Designing a minibinder for a putative quinol monooxygenase

The target is a putative quinol monooxygenase from Pseudomonadota, possibly one domain of the full protein. Its binding site spans a helical surface and the neighbouring strands.

Target sequence: MKNFAVVATIKIELGDRAEYVSALQAHALRCSETEPGTLEFRILVPQDDPNTVMLYELYSSAEAFQAHLEGASIAQMRAETSRFKTNLSGIICEQAN

Starting binder, 63 residues: SKEVERIAMRILRNSFGVPEEEAREIVNEMRRKVEEEEGVEDEEDMLVIFFLVFFDKYPDRLV

Structure prediction before any mutation:
């Protein structure tokens, strides 16, 4: 079975990017500790775009992504970042290699 | 499949608080896309279609 990937770009319209990245880092750590099907959660900070964060997420299956969506960590992330205004665009991919 | 539709409703309603009528519309759209797509052979394929529909409607919730 092929791994399931999400590549996302987040534009931060309200809120401090460094604080948002800190919340994402805590979220990624929780996922690594509690979600065996969340294989990678990479947070990328563009060097020339100060209000953008990019994500590379890798899941062992669609069921693993389902578990991520129902998990406690994403619920906590949403609660911790409720004061931010963001615009996320992304694409769901299969891993070719 | 009825199991994938139950999973989709559970995610929408319980995990993300989507009102029932709106959640059913999303599941109906998922069902239509499943019926239209060649090569949908198992529940994982159906789940991916649900994620595509959900991501189109609520992209900001997919971190």
């Amino acid at each position: 079975m092929k791994n399931f990937a999400v590549v996302a770009t987040i534009k931060i319209e309200l809120g401090d990017r460094a604080e948002y990245v800190s919340a994402l880092q805590a979220h990624a750590l929780r996922c690594s500790e509690t979600e065996p099907g969340t294989l990678e959660f990479r947070i990328l900070v563009p060097q020339d775009d100060p209000n953008t964060v990019m994500l590379y997420e890798l899941y062992s299956s669609a069921e693993a992504f389902q578990a991520h969506l129902e998990g406690a960590s994403i619920a906590q992330m949403r609660a911790e970042t409720s004061r931010f205004k963001t615009n996320l665009s992304g694409i769901i991919c299969e891993q070719a290699n | 499949s009825k199991e994938v539709e139950r999973i989709a409703m559970r995610i929408l309603r319980n995990s993300f608080g989507v009102p029932e009528e709106e959640a059913r519309e999303i599941v109906n759209e998922m069902r239509r896309k499943v019926e239209e797509e060649e090569g949908v052979e198992d529940e994982e394929d159906m789940l991916v279609i649900f994620f595509l529909v959900f991501f189109d409607k609520y992209p900001d919730r997919l971190v």

The binder's first helix lies against target Gln66, Leu69, Glu70 and Arg78, while its third helix and tail reach across to the strands around target Phe4, Leu88 and Ile92. All structures and binding outcomes here are computed, and none is measured. Each variant is built from the running best and compared with it. Mutations are always in the binder, and their contact partners are in the target.

What happens on changing isoleucine 11 to proline, where the first helix rests on target Glu70?

Prediction: The variant comes out far behind. Proline only grazes Gln66 and Glu70, and binder Arg10 loses its salt bridge to Glu70. Lacking a backbone NH, proline probably distorts the helix.

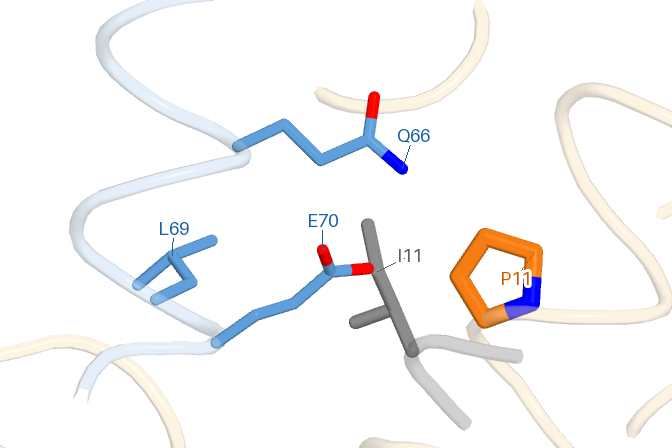
Isoleucine 11 (gray) to proline (orange), with target Gln66, Leu69 and Glu70 in blue. Only one of the repeated predictions is pictured each time, with dashes for its possible hydrogen bonds; the text goes by what most predictions agree on, which may be fewer bonds.

What about leucine 52 to lysine, where the third helix meets target Ile92?

Prediction: Computed binding is about the same, and the mutation is not kept. Lysine hardly reaches Ile92, suggesting that this contact contributes little.

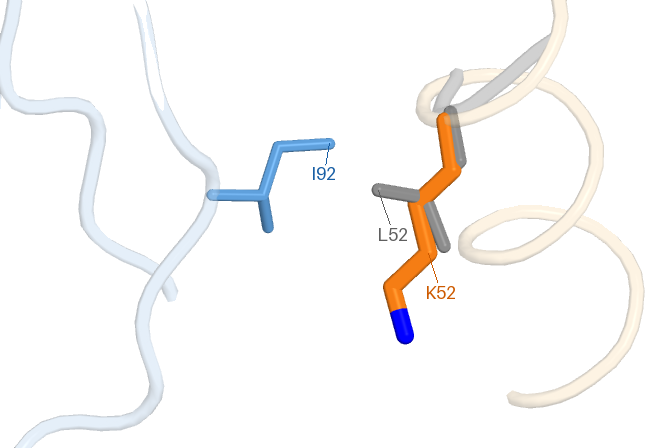
Leucine 52 to lysine, beside target Ile92.

Binder Phe16 touches target Leu69 and Arg78, and binder Phe55 covers Leu88, Gly90, Ile91 and Ile92. What follows from phenylalanine 16 to leucine with phenylalanine 55 to tryptophan?

Prediction: The pair is predicted to bind much more weakly. Leucine just brushes Arg78. Tryptophan keeps most strand contacts, adds Val6 and hydrogen bonds to the Gly90 backbone. Its larger ring may fit poorly, but either mutation could be responsible.

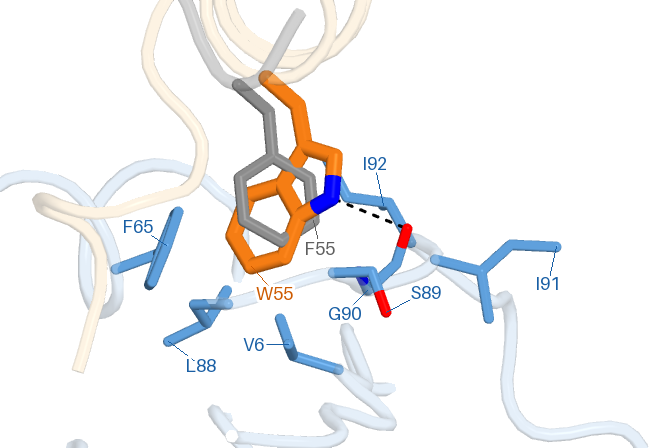
Phenylalanine 55 to tryptophan, among target Val6, Leu88, Gly90 and Ile92.

Does glutamate 37 to serine matter, in a loop with no lasting target contact?

Prediction: The variant comes out about level and is set aside. Serine also stays off the interface.

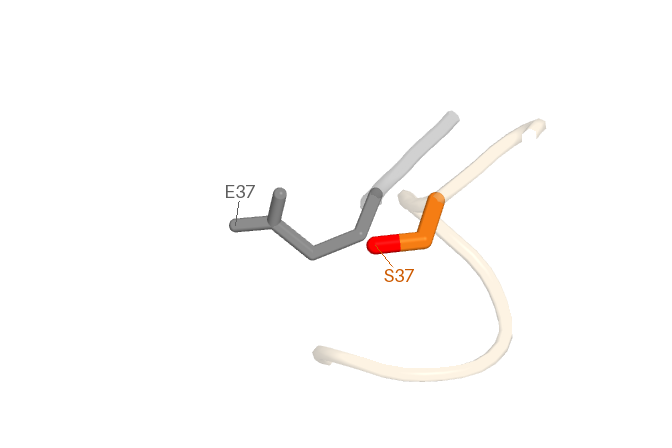
Glutamate 37 to serine, with no target residue close enough to show.

In the binder's tail, Asp60 touches target Asn87 and hydrogen bonds to the Leu88 backbone, while the Val63 backbone bonds to target His27 and His68. What about aspartate 60 to glutamine with valine 63 to lysine?

Prediction: Binding is predicted to weaken. Glutamine bonds to Leu88 backbone to backbone, but lysine leaves both histidines and only skims Thr86. Losing that anchor for the chain's end may explain the result.

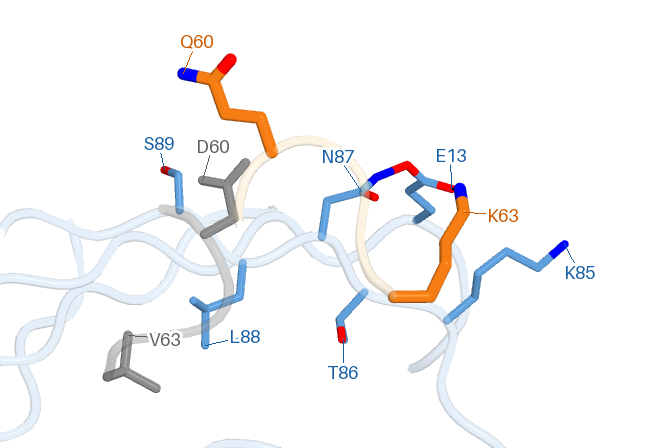
Valine 63 to lysine and aspartate 60 to glutamine near target Thr86, Asn87 and Leu88, with the old binder overlaid on the new pose.

How does aspartate 60 to histidine fare alone, at that same contact with target Asn87 and Leu88?

Prediction: It comes out behind. Histidine sits loosely by Thr86, Asn87 and Leu88 without the hydrogen bond. A small carboxylate seems better suited to this stretch of backbone.

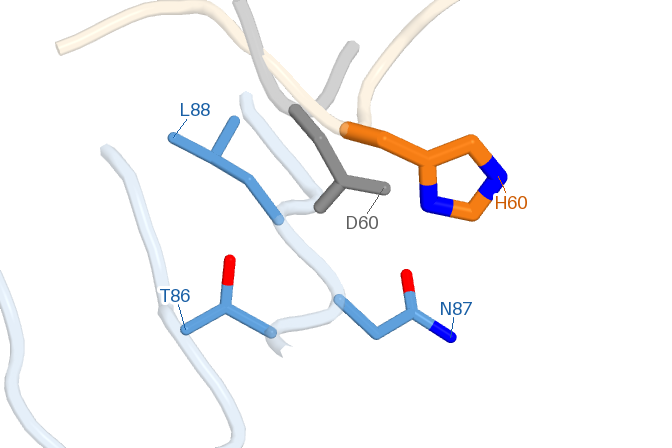
Aspartate 60 to histidine, beside target Thr86, Asn87 and Leu88.

What about phenylalanine 55 to histidine, over the target's Leu88 to Ile92 stretch, with valine 63 to leucine, by target His27 and His68?

Prediction: The variant falls far behind. Histidine holds only Gly90, with a hydrogen bond to its backbone. Leucine reaches Ile74 and Leu88 but loses His27, and binder Pro59 and Asp60 lose their contacts with Leu88. A smaller, polar ring probably covers this hydrophobic patch poorly, though its effect is not isolated.

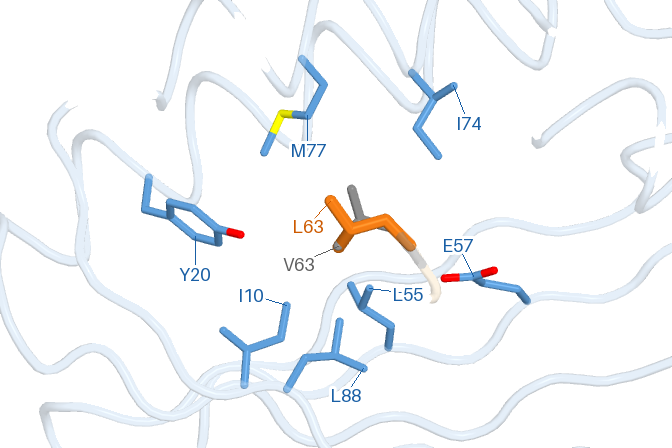
Valine 63 to leucine, among target Ile74, Met77 and Leu88.

Does lysine 33 to arginine matter, at a second-helix position off the interface?

Prediction: Modelled binding is essentially unchanged, and lysine stays. Arginine preserves the charge and likewise finds no steady partner.

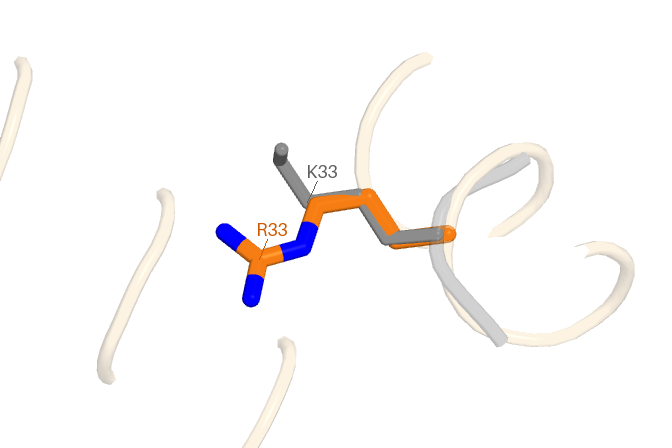
Lysine 33 to arginine, with no target residue in range.

Binder Phe54 leans on target Leu69, while Lys57, also in the third helix, has no steady contact. What comes of phenylalanine 54 to leucine with lysine 57 to tyrosine?

Prediction: The variant is predicted to bind more tightly and becomes the running best. Leucine scarcely meets Leu69, and tyrosine stays clear of the target. The gains appear in the binder's tail: Asp60 hydrogen bonds to target Thr86, the Arg61 backbone bonds to Arg78, and Val63 touches Met77. The pair may help the tail settle, but neither mutation can be credited alone.

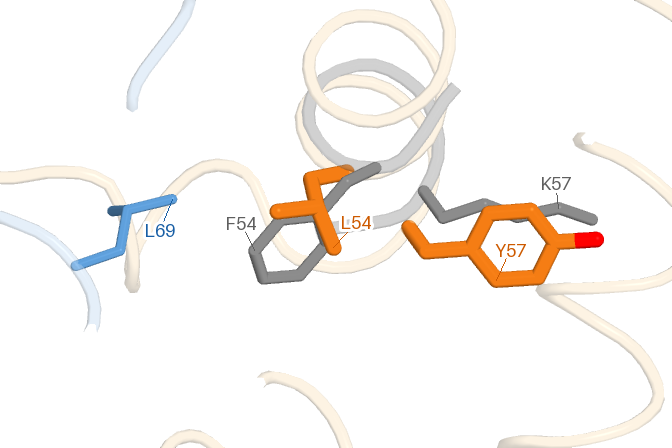
Phenylalanine 54 to leucine and lysine 57 to tyrosine, with target Leu69.

Binder Glu44 touches target Met1 and hydrogen bonds to the Ala62 backbone, close to the like charge of Glu63. Binder Leu47 rests on Ala62 and Glu63. What about glutamate 44 to aspartate with leucine 47 to valine?

Prediction: The pair comes out behind. Aspartate only grazes Met1, and valine Ala62. Both side chains appear too short to hold this end of the third helix against the target.

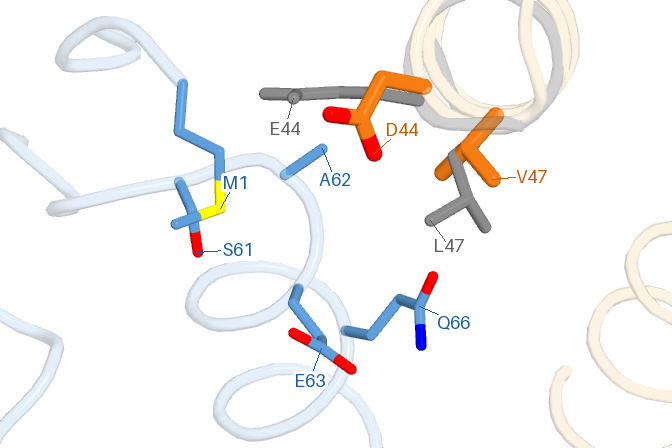
Glutamate 44 to aspartate and leucine 47 to valine, near target Met1, Ala62 and Glu63.

What follows from isoleucine 11 to leucine, against target Glu70, with valine 63 to leucine, against Met77 and the two histidines?

Prediction: Weaker binding is expected. Both positions keep their partners, while binder Leu11 adds Leu69 and binder Leu63 adds Ile74 and Leu88. The contacts do not explain the loss.

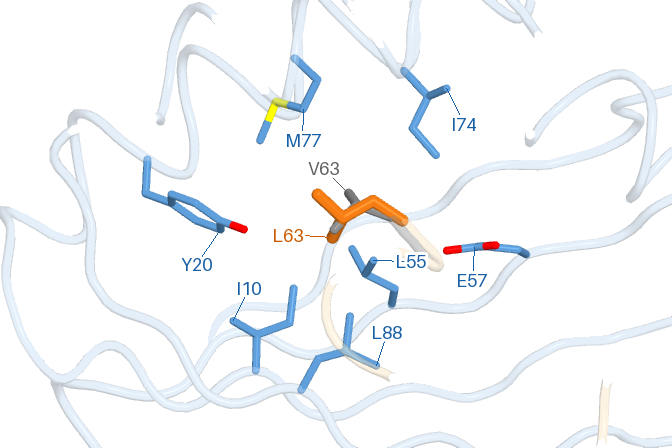
Valine 63 to leucine, with target Tyr20, Ile74, Met77 and Leu88.

Binder Phe51 nestles among target Phe4, Ala62, Phe65, Gln66 and Leu69, and binder Asp60 now bonds to Thr86, Asn87 and Leu88. How does phenylalanine 51 to tryptophan fare with aspartate 60 to glutamine?

Prediction: It comes out far behind. Tryptophan keeps similar neighbours and bonds to the Ala62 backbone, while glutamine bonds only to the Thr86 backbone. The thinner hydrogen bond network, crowding by the larger ring, or both could be the cause.

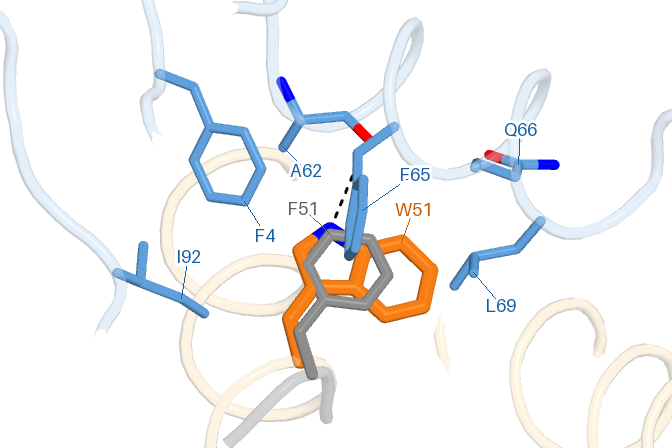
Phenylalanine 51 to tryptophan, among target Phe4, Ala62, Phe65, Gln66 and Leu69.

The backbone of binder Ser15 bonds to target Arg78, which binder Phe16 also touches. What about serine 15 to proline with phenylalanine 16 to tyrosine?

Prediction: Computed binding is much weaker. Both new residues merely skim Leu69 and Arg78, and the tail lets go of Thr86 and Met77. Proline may deform the end of the first helix, though tyrosine could contribute.

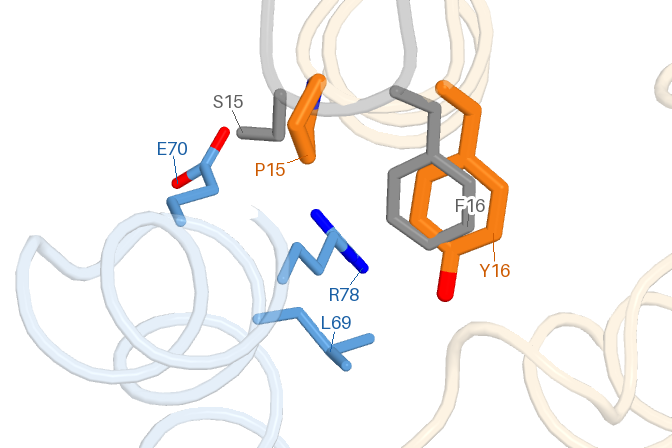
Serine 15 to proline and phenylalanine 16 to tyrosine, near target Leu69, Glu70 and Arg78.

What happens when arginine 24 to lysine, off the interface in the second helix, accompanies leucine 52 to lysine, against target Ile92?

Prediction: The variant comes out ahead, and both mutations are carried forward. Binder Lys24 has no steady partner and Lys52 hardly meets Ile92, but binder Ser15 gains another hydrogen bond to Arg78. Since leucine 52 to lysine was neutral earlier, the gain may depend on position 24 or the changed background. The mutated residues' own contacts do not explain it.

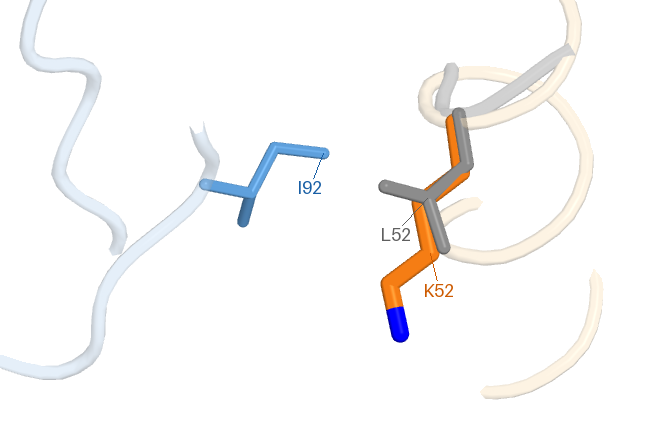
Leucine 52 to lysine, next to target Ile92.

What about two reversals, lysine 24 to arginine, away from the target, and leucine 54 to phenylalanine, at a faint contact with target Leu69?

Prediction: The variant is predicted to bind more weakly. Packing around Leu69 increases, but binder Ser15 loses hydrogen bonds to Leu69 and Arg78, and binder Asp60 loses Thr86. Those bonds may matter more than the added packing.

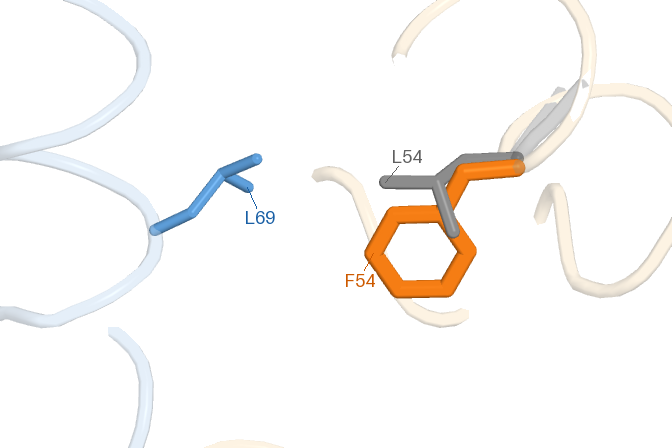
Leucine 54 to phenylalanine, beside target Leu69.

Binder Ser15 bonds to target Leu69 and Arg78, and binder Val63 meets His27, His68 and Met77. What comes of serine 15 to aspartate with valine 63 to glutamine?

Prediction: The pair falls far behind. Aspartate keeps only the backbone bond to Arg78 and puts a negative charge against Glu70. Glutamine retains the histidines and trades Met77 for Leu88 and a bond to Tyr20. Charge repulsion is a plausible contributor.

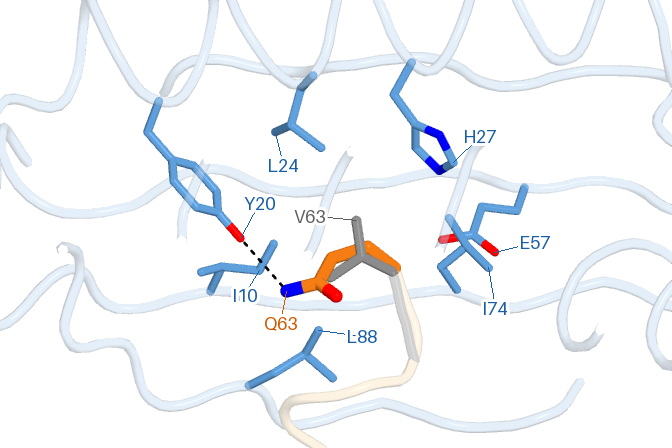
Valine 63 to glutamine, among target Tyr20, His27 and Leu88.

How does isoleucine 11 to arginine, on target Glu70, fare with phenylalanine 55 to histidine, on Val6, Leu88, Gly90 and Ile92?

Prediction: It comes out far behind, and the binder's placement is too uncertain to assign contacts. Making two hydrophobic interface residues polar may remove too much packing.

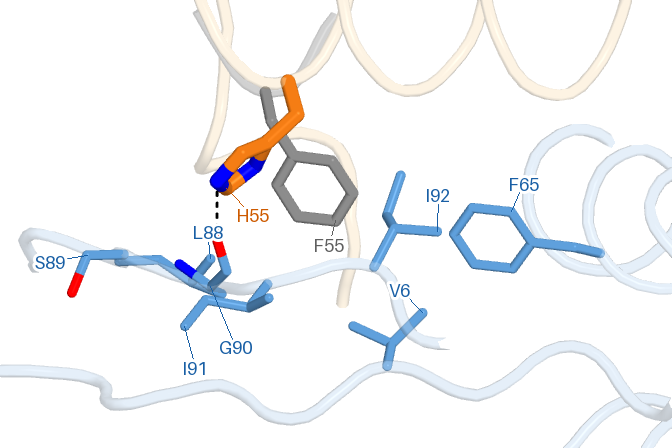
Phenylalanine 55 to histidine, with target Val6, Leu88, Gly90 and Ile92.

What does phenylalanine 16 to leucine do alone, where the ring now only brushes target Arg78?

Prediction: The variant is predicted to bind more tightly and becomes the running best. Leucine touches Arg78 just as lightly, but binder Asp45 gains a salt bridge to target Lys2, and binder Phe55 reaches Phe65. The smaller residue may let the binder seat better. This also points to tryptophan 55 as the likelier problem in the earlier pair, although the background differs.

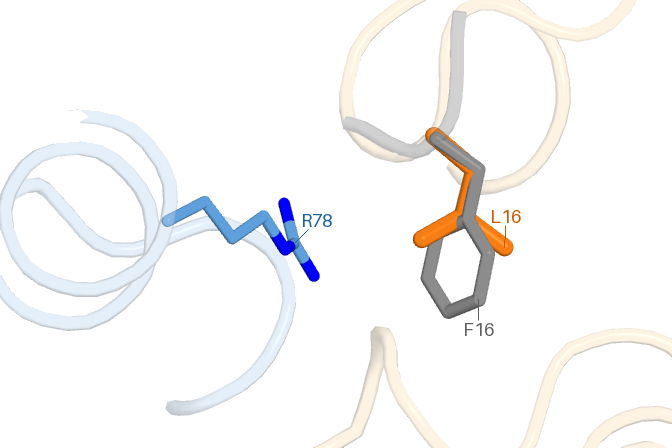
Phenylalanine 16 to leucine, beside target Arg78.

Binder Arg10 forms a salt bridge with target Glu70, and binder Pro59 rests on Leu88. What about arginine 10 to glutamine with proline 59 to leucine?

Prediction: Much weaker binding is expected. Glutamine makes only a hydrogen bond to Glu70. Leucine touches Leu88 and Ser89, but binder Phe55 loses Leu88, and hydrogen bonds to target Arg78 and Thr86 disappear. Lost charge pairing and a looser tail could both contribute.

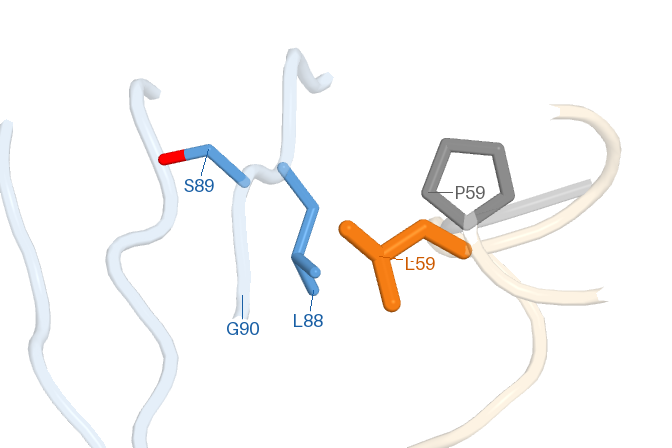
Proline 59 to leucine, near target Leu88, Ser89 and Gly90.

The best design overall combines phenylalanine 16 to leucine, arginine 24 to lysine, leucine 52 to lysine, phenylalanine 54 to leucine and lysine 57 to tyrosine. It comes out far ahead of the start in the prediction, with a confidently modelled interface.

Final sequence: SKEVERIAMRILRNSLGVPEEEAKEIVNEMRRKVEEEEGVEDEEDMLVIFFKVLFDYYPDRLV

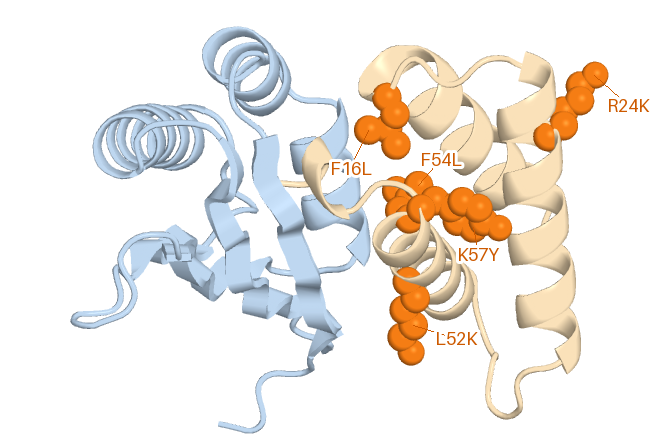
The final complex, with the target pale blue, the binder pale orange and the mutated side chains as orange spheres.

What does this target want from a binder? The predictions favor phenylalanines at binder positions 51 and 55, covering the hydrophobic surface around target Phe4, Phe65, Leu88 and Ile92, with the longer Glu44 and Leu47 reaching target Ala62. In the first helix they favor a positive Arg10 and a hydrophobic Ile11 against target Glu70, and a small, neutral Ser15 bonding to target Leu69 and Arg78. In the tail they favor a rigid Pro59, Asp60 bonding along target Thr86 to Leu88, and a compact Val63 whose backbone meets target His27 and His68. Many of these preferences rest on paired mutations and remain tentative.

The predicted gains come from the margins of the interface and beyond, including leucine in place of phenylalanine at binder position 16 and perhaps 54. The predictions disfavor proline in the first helix, a negative charge beside target Glu70, larger or more polar rings at the central phenylalanines, and extra packing that costs the hydrogen bonds of binder Ser15 and Asp60.